# Substitutions in a minibinder against a Planctomycetota four helix bundle protein

Target sequence: MSDRIYSHRDLIVYQKSFAAGKRIFELSKSFPREEMFSLTDQVRRSSRSVSANIAEAWRKRRYEKHFCSTLNIAEAEAAETQVWLEYAAAHGYLNQKTAEDANGFYDEILKMIVSMIASPEKWCVQWRDKGTGRQGVKESRTEYISDDAPEIDQSELHSLSHPLPDSLSPCLPDSLSEEPEDPNA

Starting minibinder, 66 residues: SKYVDDESKLNSGQSFFIQALRDALKKKSVSQFSDAEIAEMREDFRIYWGVPISADEMREILRKLQ

The site on this four helix bundle protein spans two helical stretches, Gln15 to Leu27 and Lys97 to Glu108. The binder's first helix lays Phe16 against the target's Arg23, Leu27, Asp101, Ala102 and Phe105, while its second helix meets the target's Gln15, Lys16, Ala19, Lys22 and Phe105.

All structures here are predicted, and every effect on binding is a computed judgment of the modelled interface, not a measurement. Each step alters the template, meaning the best design so far.

## p.Phe16Tyr/p.Ala20Glu

What happens when the binder's first helix gains a hydroxyl and a carboxylate?

The variant is expected to be a much weaker binder and is dropped. In the template, Phe16 fills a partly nonpolar patch and Ala20 rests on the target's Arg23. The variant cannot be placed reliably, perhaps because one or both polar groups crowd that spot.

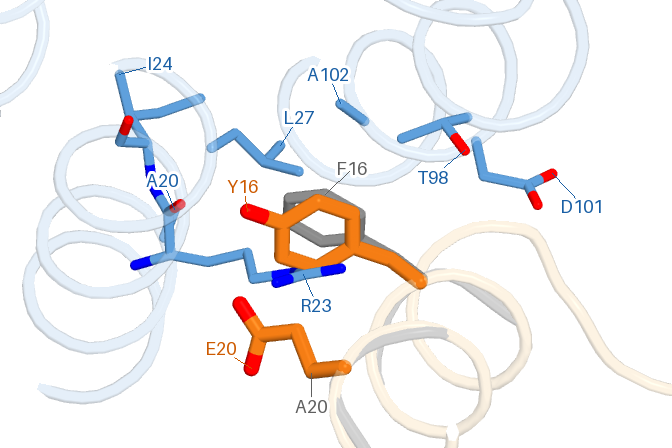
p.Phe16Tyr/p.Ala20Glu overlaid on the template's pose near target Arg23, Leu27 and Asp101, with old side chains gray, new ones orange and target residues blue. The close-ups each come from a single predicted structure, whose polar contacts are dashed; only those that persist from model to model count as bonds in the text.

## p.Phe16Ile/p.Asp23Gln

How does the first helix fare with a branched side chain at 16 and an amide at 23?

A far weaker binder is predicted, so the template stays. No dependable pose emerges. Isoleucine lacks the ring's broad face, and glutamine cannot reproduce the salt bridge between binder Asp23 and target Arg23. Either loss could matter.

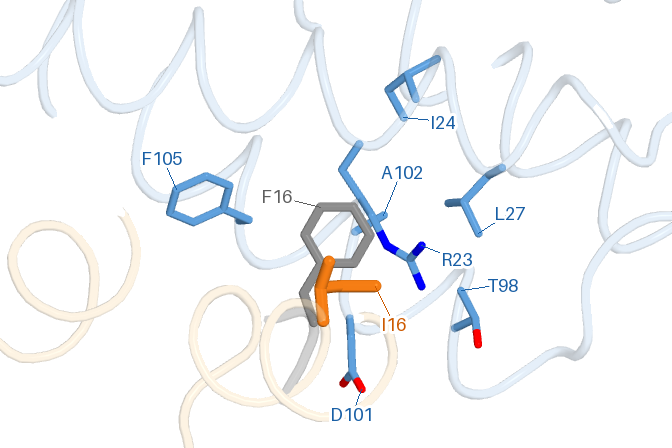
p.Phe16Ile overlaid on the template's pose beside target Arg23, Leu27 and Phe105.

## p.Asp23Glu/p.Arg46Lys

What follows from two substitutions that preserve charge?

This design is expected to bind much more weakly and is set aside. Glu23 only grazes the target's Arg23, losing the salt bridge, and Lys46 in the second helix drops arginine's hydrogen bond to target Gln15. Binder Gln19 newly packs against target Thr98. Geometry seems to matter as well as charge.

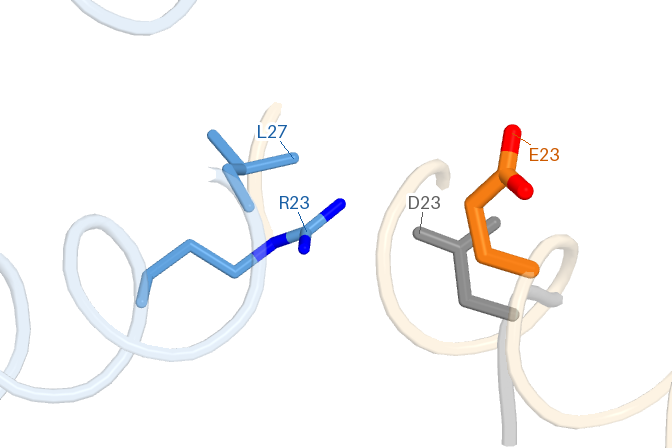
p.Asp23Glu with target Arg23 and Leu27.

## p.Ser15Ala/p.Tyr48Phe

What does removing a hydroxyl from each of the first two helices do?

Expected binding is about the same, and the template is retained. Ala15 lies against target Asp101 as serine did, and Phe48 keeps tyrosine's packing on target Ala19 and Phe105. Neither hydroxyl appears essential.

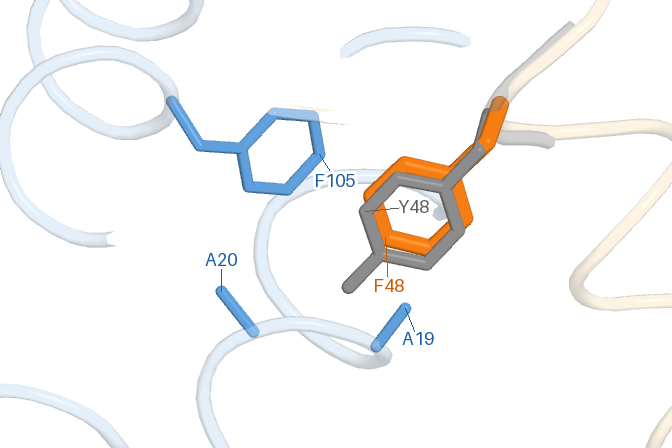
p.Tyr48Phe with target Ala19, Ala20 and Phe105.

## p.Ser15Thr/p.Gln19Thr

How do two threonines affect the first helix?

They are expected to make a much weaker binder and are not kept. Ser15 had touched target Asp101, and Gln19 had brushed target Arg23 and Thr98, but now the pose is uncertain. Threonine branches close to the backbone, which may strain the helix or crowd the interface.

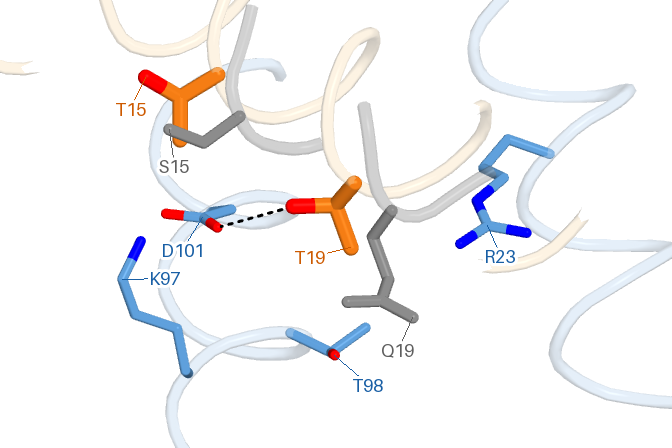
p.Ser15Thr/p.Gln19Thr with target Arg23, Lys97, Thr98 and Asp101.

## p.Asn11Thr/p.Arg59Lys

What comes of altering a binder loop together with the third helix?

The result is expected to be a stronger binder and becomes the template. Asn11 hardly reached target Glu108, whereas Thr11 packs against His162 and Pro163 in the target's tail. Position 59 has no lasting contact with either side chain. The new packing may explain the gain, though neither substitution is tried alone.

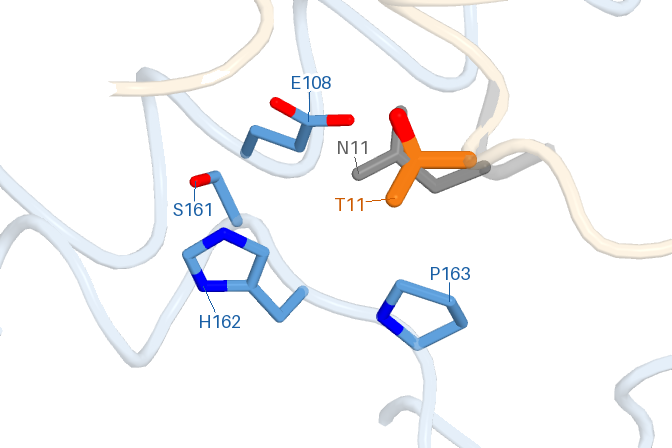
p.Asn11Thr near target Glu108, His162 and Pro163, with the old binder overlaid on the new pose.

## p.Phe16Asp/p.Glu40Asp

What if positions 16 and 40 both become aspartate?

Predicted binding falls sharply, and the pair is discarded. The binder finds no reliable placement. Asp16 would put a negative charge beside the target's Leu27, Phe105 and acidic Asp101. In the second helix, shortening Glu40 may also strain its salt bridge with target Lys22.

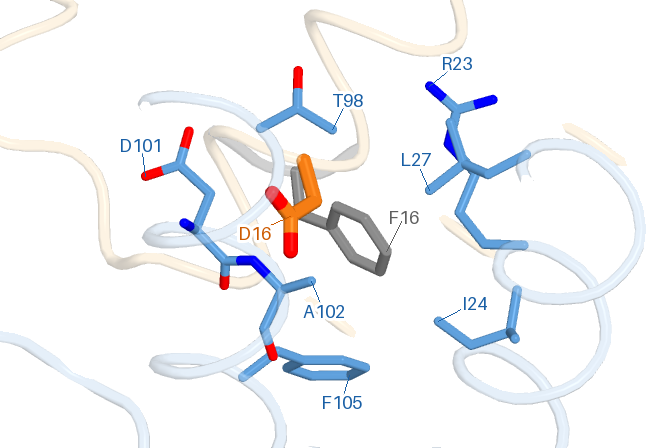
p.Phe16Asp overlaid on the template's pose near target Leu27, Asp101 and Phe105.

## p.Lys9Val/p.Arg46Ile

What is the effect of trading two basic residues for nonpolar ones?

A much weaker binder is expected, leaving the template unchanged. Lys9, in a loop, only skimmed target Pro163, while Arg46 hydrogen bonded to target Gln15. Neither replacement holds a contact. Since isoleucine's side chain cannot donate a hydrogen bond, position 46 is the likelier cause.

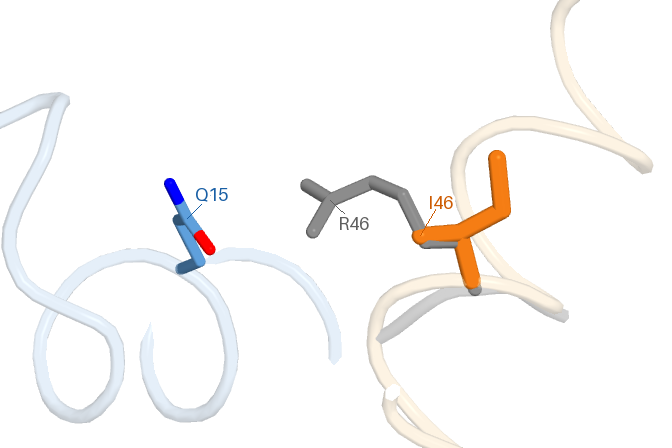
p.Arg46Ile with target Gln15.

## p.Phe16Ile/p.Arg46Lys

How do isoleucine at 16 and lysine at 46 behave together?

This combination is expected to bind far more weakly and is not adopted. Ile16 touches target Arg23 and Asp101 but loses Leu27, Ala102 and Phe105, and Lys46 again misses target Gln15. Binder Ser12 trades packing on target Asp101 for a backbone hydrogen bond to Glu108, and binder Ile47 loses its backbone bond to target Lys16. The whole interface seems to shift.

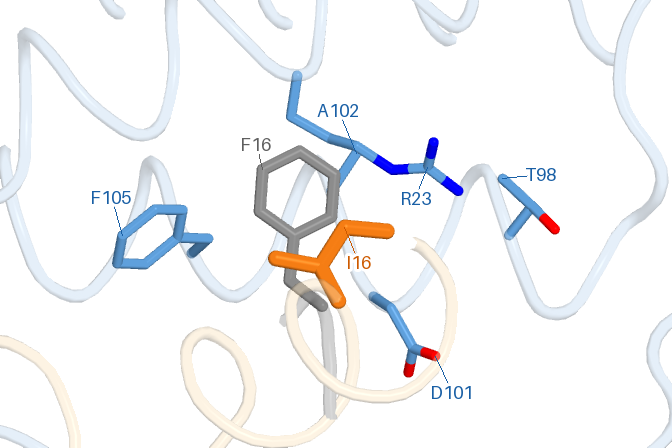
p.Phe16Ile near target Arg23, Asp101 and Phe105, with the old binder overlaid on the new pose.

## p.Ser15Gln/p.Ala20Val

What happens when two small residues in the first helix grow?

The prediction is a much weaker binder, so both are dropped. Gln15 leaves target Asp101 to hydrogen bond with Lys97, while Val20 still packs on target Arg23. Binder Thr11 and Ser12 gain hydrogen bonds to target Glu108, but Ser12 loses Asp101, and the target's Arg23 switches its salt bridge from binder Asp23 to Asp44. The added bulk may push the helix out of place.

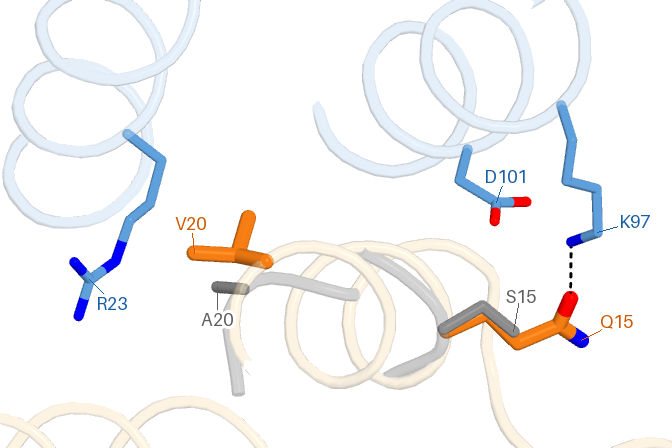
p.Ser15Gln/p.Ala20Val with target Arg23, Lys97 and Asp101.

## p.Gln19Ser/p.Ile47Val

What does trimming a side chain on each of the first two helices do?

It yields what is expected to be a stronger binder, and both substitutions carry forward. Ser19 hydrogen bonds to target Arg23, which glutamine only brushed. Val47 preserves isoleucine's packing on target Gln15 and Lys16 and the backbone bond to Lys16. The new hydrogen bond is a plausible, unproven source of the gain.

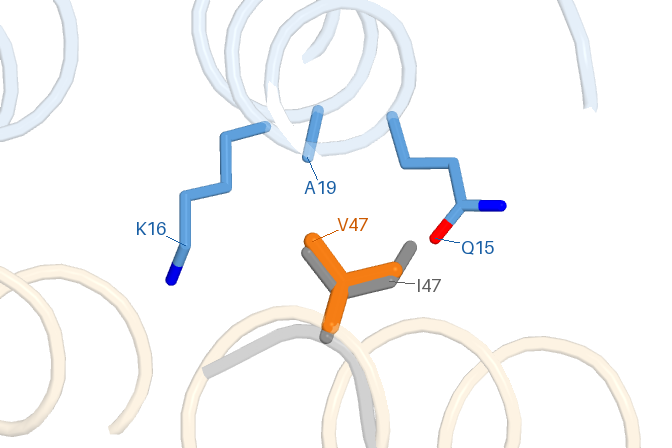
p.Ile47Val with target Gln15, Lys16 and Ala19.

## p.Phe16Trp/p.Ala20Gly

How does a larger ring at 16 combine with glycine one turn away?

Binding is expected to be roughly unchanged, so the template stands. Trp16 keeps phenylalanine's partners and adds target Ala20, Ile24 and a backbone hydrogen bond with Arg23. However, Gly20 scarcely meets target Arg23, binder Ser15 loses target Asp101, and binder Tyr48 loses target Ala19. Gains and losses may cancel.

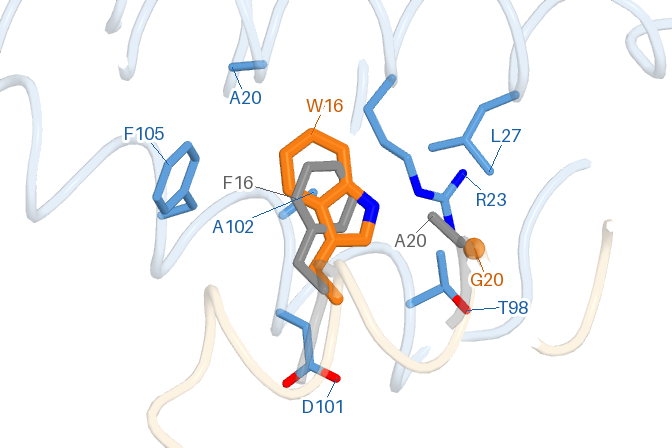
p.Phe16Trp/p.Ala20Gly with target Ala20, Arg23, Leu27 and Phe105.

## p.Asp23Tyr/p.Asp44Tyr

What if two binder aspartates become tyrosines?

This variant is expected to be a far weaker binder and is left behind. Its position on the target is uncertain. Asp23 paired with target Arg23, and Asp44 in the second helix with target Lys22. Bulky neutral rings can form neither salt bridge, which probably explains the drop.

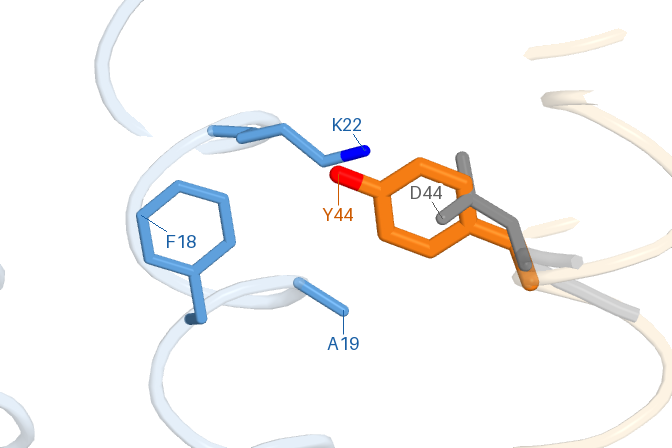
p.Asp44Tyr overlaid on the template's pose near target Phe18, Ala19 and Lys22.

## p.Phe16His/p.Gly50Ser

How does the binder respond to histidine at 16 and serine in a loop?

Much weaker binding is expected, and neither is kept. No trustworthy pose is found. Histidine is smaller and more polar than phenylalanine, and may suit target Leu27 and Phe105 poorly. Gly50 merely grazed target His158, but replacing it could restrict the loop's shape.

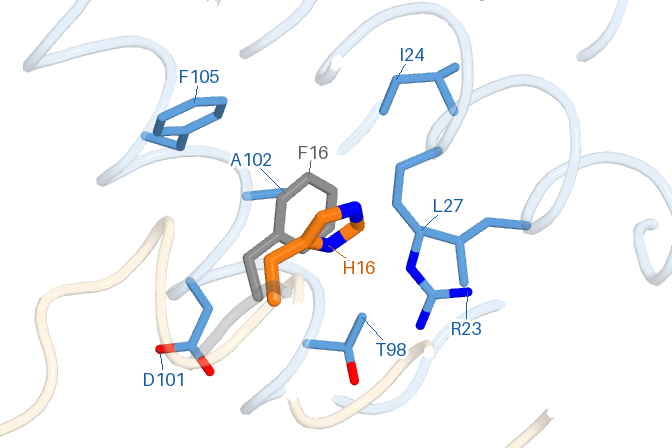
p.Phe16His overlaid on the template's pose near target Arg23, Leu27 and Phe105.

## p.Phe16Trp/p.Trp49Phe

What follows when positions 16 and 49 exchange aromatic side chains?

The design is expected to be a stronger binder and takes over as the template. Trp16 again adds target Ala20 and Ile24 to phenylalanine's contacts, this time with binder Ala20 in place. Position 49, in the second helix, has no persistent target contact before or after. Binder Ser15 loses target Asp101, and Ser19 loses its bond to target Arg23. Broader packing may outweigh those losses, although Phe49 could contribute indirectly.

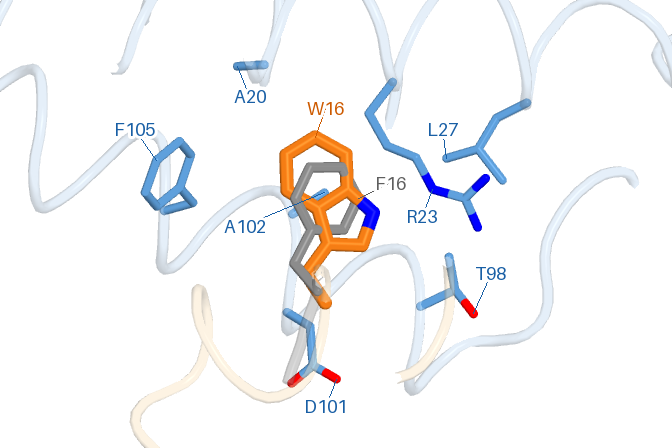
p.Phe16Trp with target Ala20, Arg23, Leu27 and Phe105.

## p.Asp23Phe/p.Arg46Ser

What is the effect of making positions 23 and 46 neutral?

A weaker binder is expected, so the template holds. Phe23 gives up the salt bridge to target Arg23, and Ser46 the hydrogen bond to target Gln15. Neither finds another stable partner, so both losses may count.

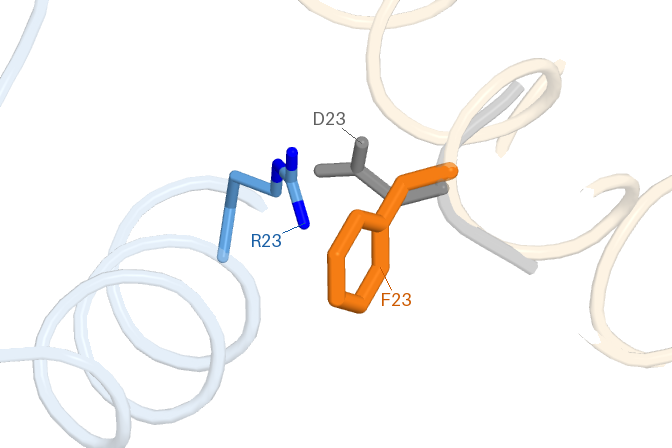
p.Asp23Phe with target Arg23.

## p.Gly13Glu/p.Tyr48Phe

How does glutamate in the first helix combine with phenylalanine at 48?

The pair is expected to bind much more weakly and is dropped. The model cannot settle on a pose. Phe48 was tolerated alongside Ala15, so suspicion falls on Glu13. Glycine there lightly touched target Asp101, Phe105 and Glu108, and glutamate would bring bulk and negative charge near two acids.

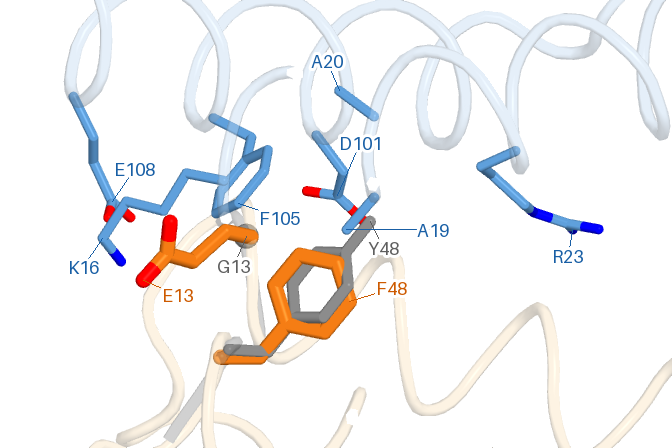
p.Gly13Glu/p.Tyr48Phe overlaid on the template's pose near target Asp101, Phe105 and Glu108.

## p.Ser12Asp/p.Val47Glu

What happens when each of the first two helices gains an acid?

The outcome is predicted to be a much weaker binder, and the template remains. No convincing pose forms. Ser12 sat against target Asp101 and Gly104, where aspartate could be repelled. Glu47 might disturb valine's packing on target Gln15 and Lys16, despite the lysine's favorable charge.

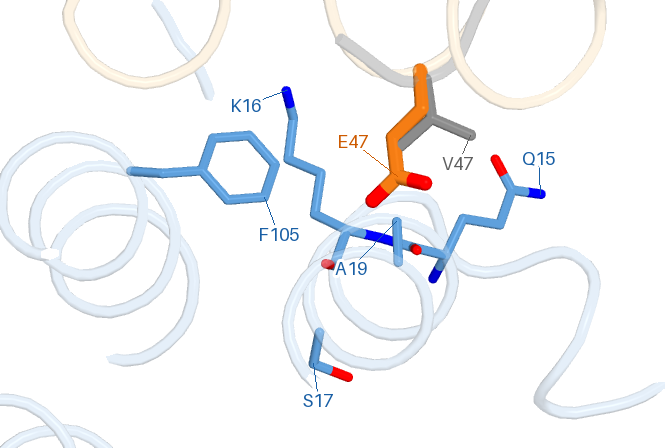
p.Val47Glu overlaid on the template's pose near target Gln15, Lys16 and Ala19.

## The resulting design

The best design carries p.Asn11Thr/p.Phe16Trp/p.Gln19Ser/p.Ile47Val/p.Trp49Phe/p.Arg59Lys. It is expected to be a far stronger binder than the start, and its interface is modelled with confidence.

Final sequence: SKYVDDESKLTSGQSWFISALRDALKKKSVSQFSDAEIAEMREDFRVYFGVPISADEMKEILRKLQ

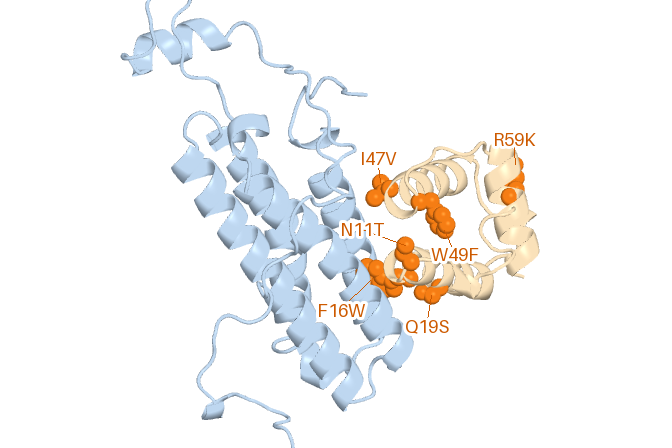
The whole final complex, with the target pale blue, the binder pale orange and side chains that differ from the start as orange spheres.

## What does this target want from a binder?

The predictions favor a large, mostly nonpolar ring at binder position 16, phenylalanine or tryptophan, with tryptophan covering target Ala20, Arg23, Ile24, Leu27, Asp101, Ala102 and Phe105. They favor small neighbors at binder positions 12, 13, 15 and 20. On the second helix, valine or isoleucine at 47 suits target Gln15 and Lys16, and an aromatic at 48 suits target Ala19 and Phe105.

Around this packing, they favor binder Asp23 opposite target Arg23, binder Glu40 and Asp44 opposite target Lys22, and binder Arg46 reaching target Gln15.

Because substitutions came in pairs, individual blame is uncertain. Still, the predictions argue against smaller or more polar residues at binder position 16, acids at 12 or 13, extra bulk at 15 or 20, and replacing Asp23 or Arg46, even with the same charge.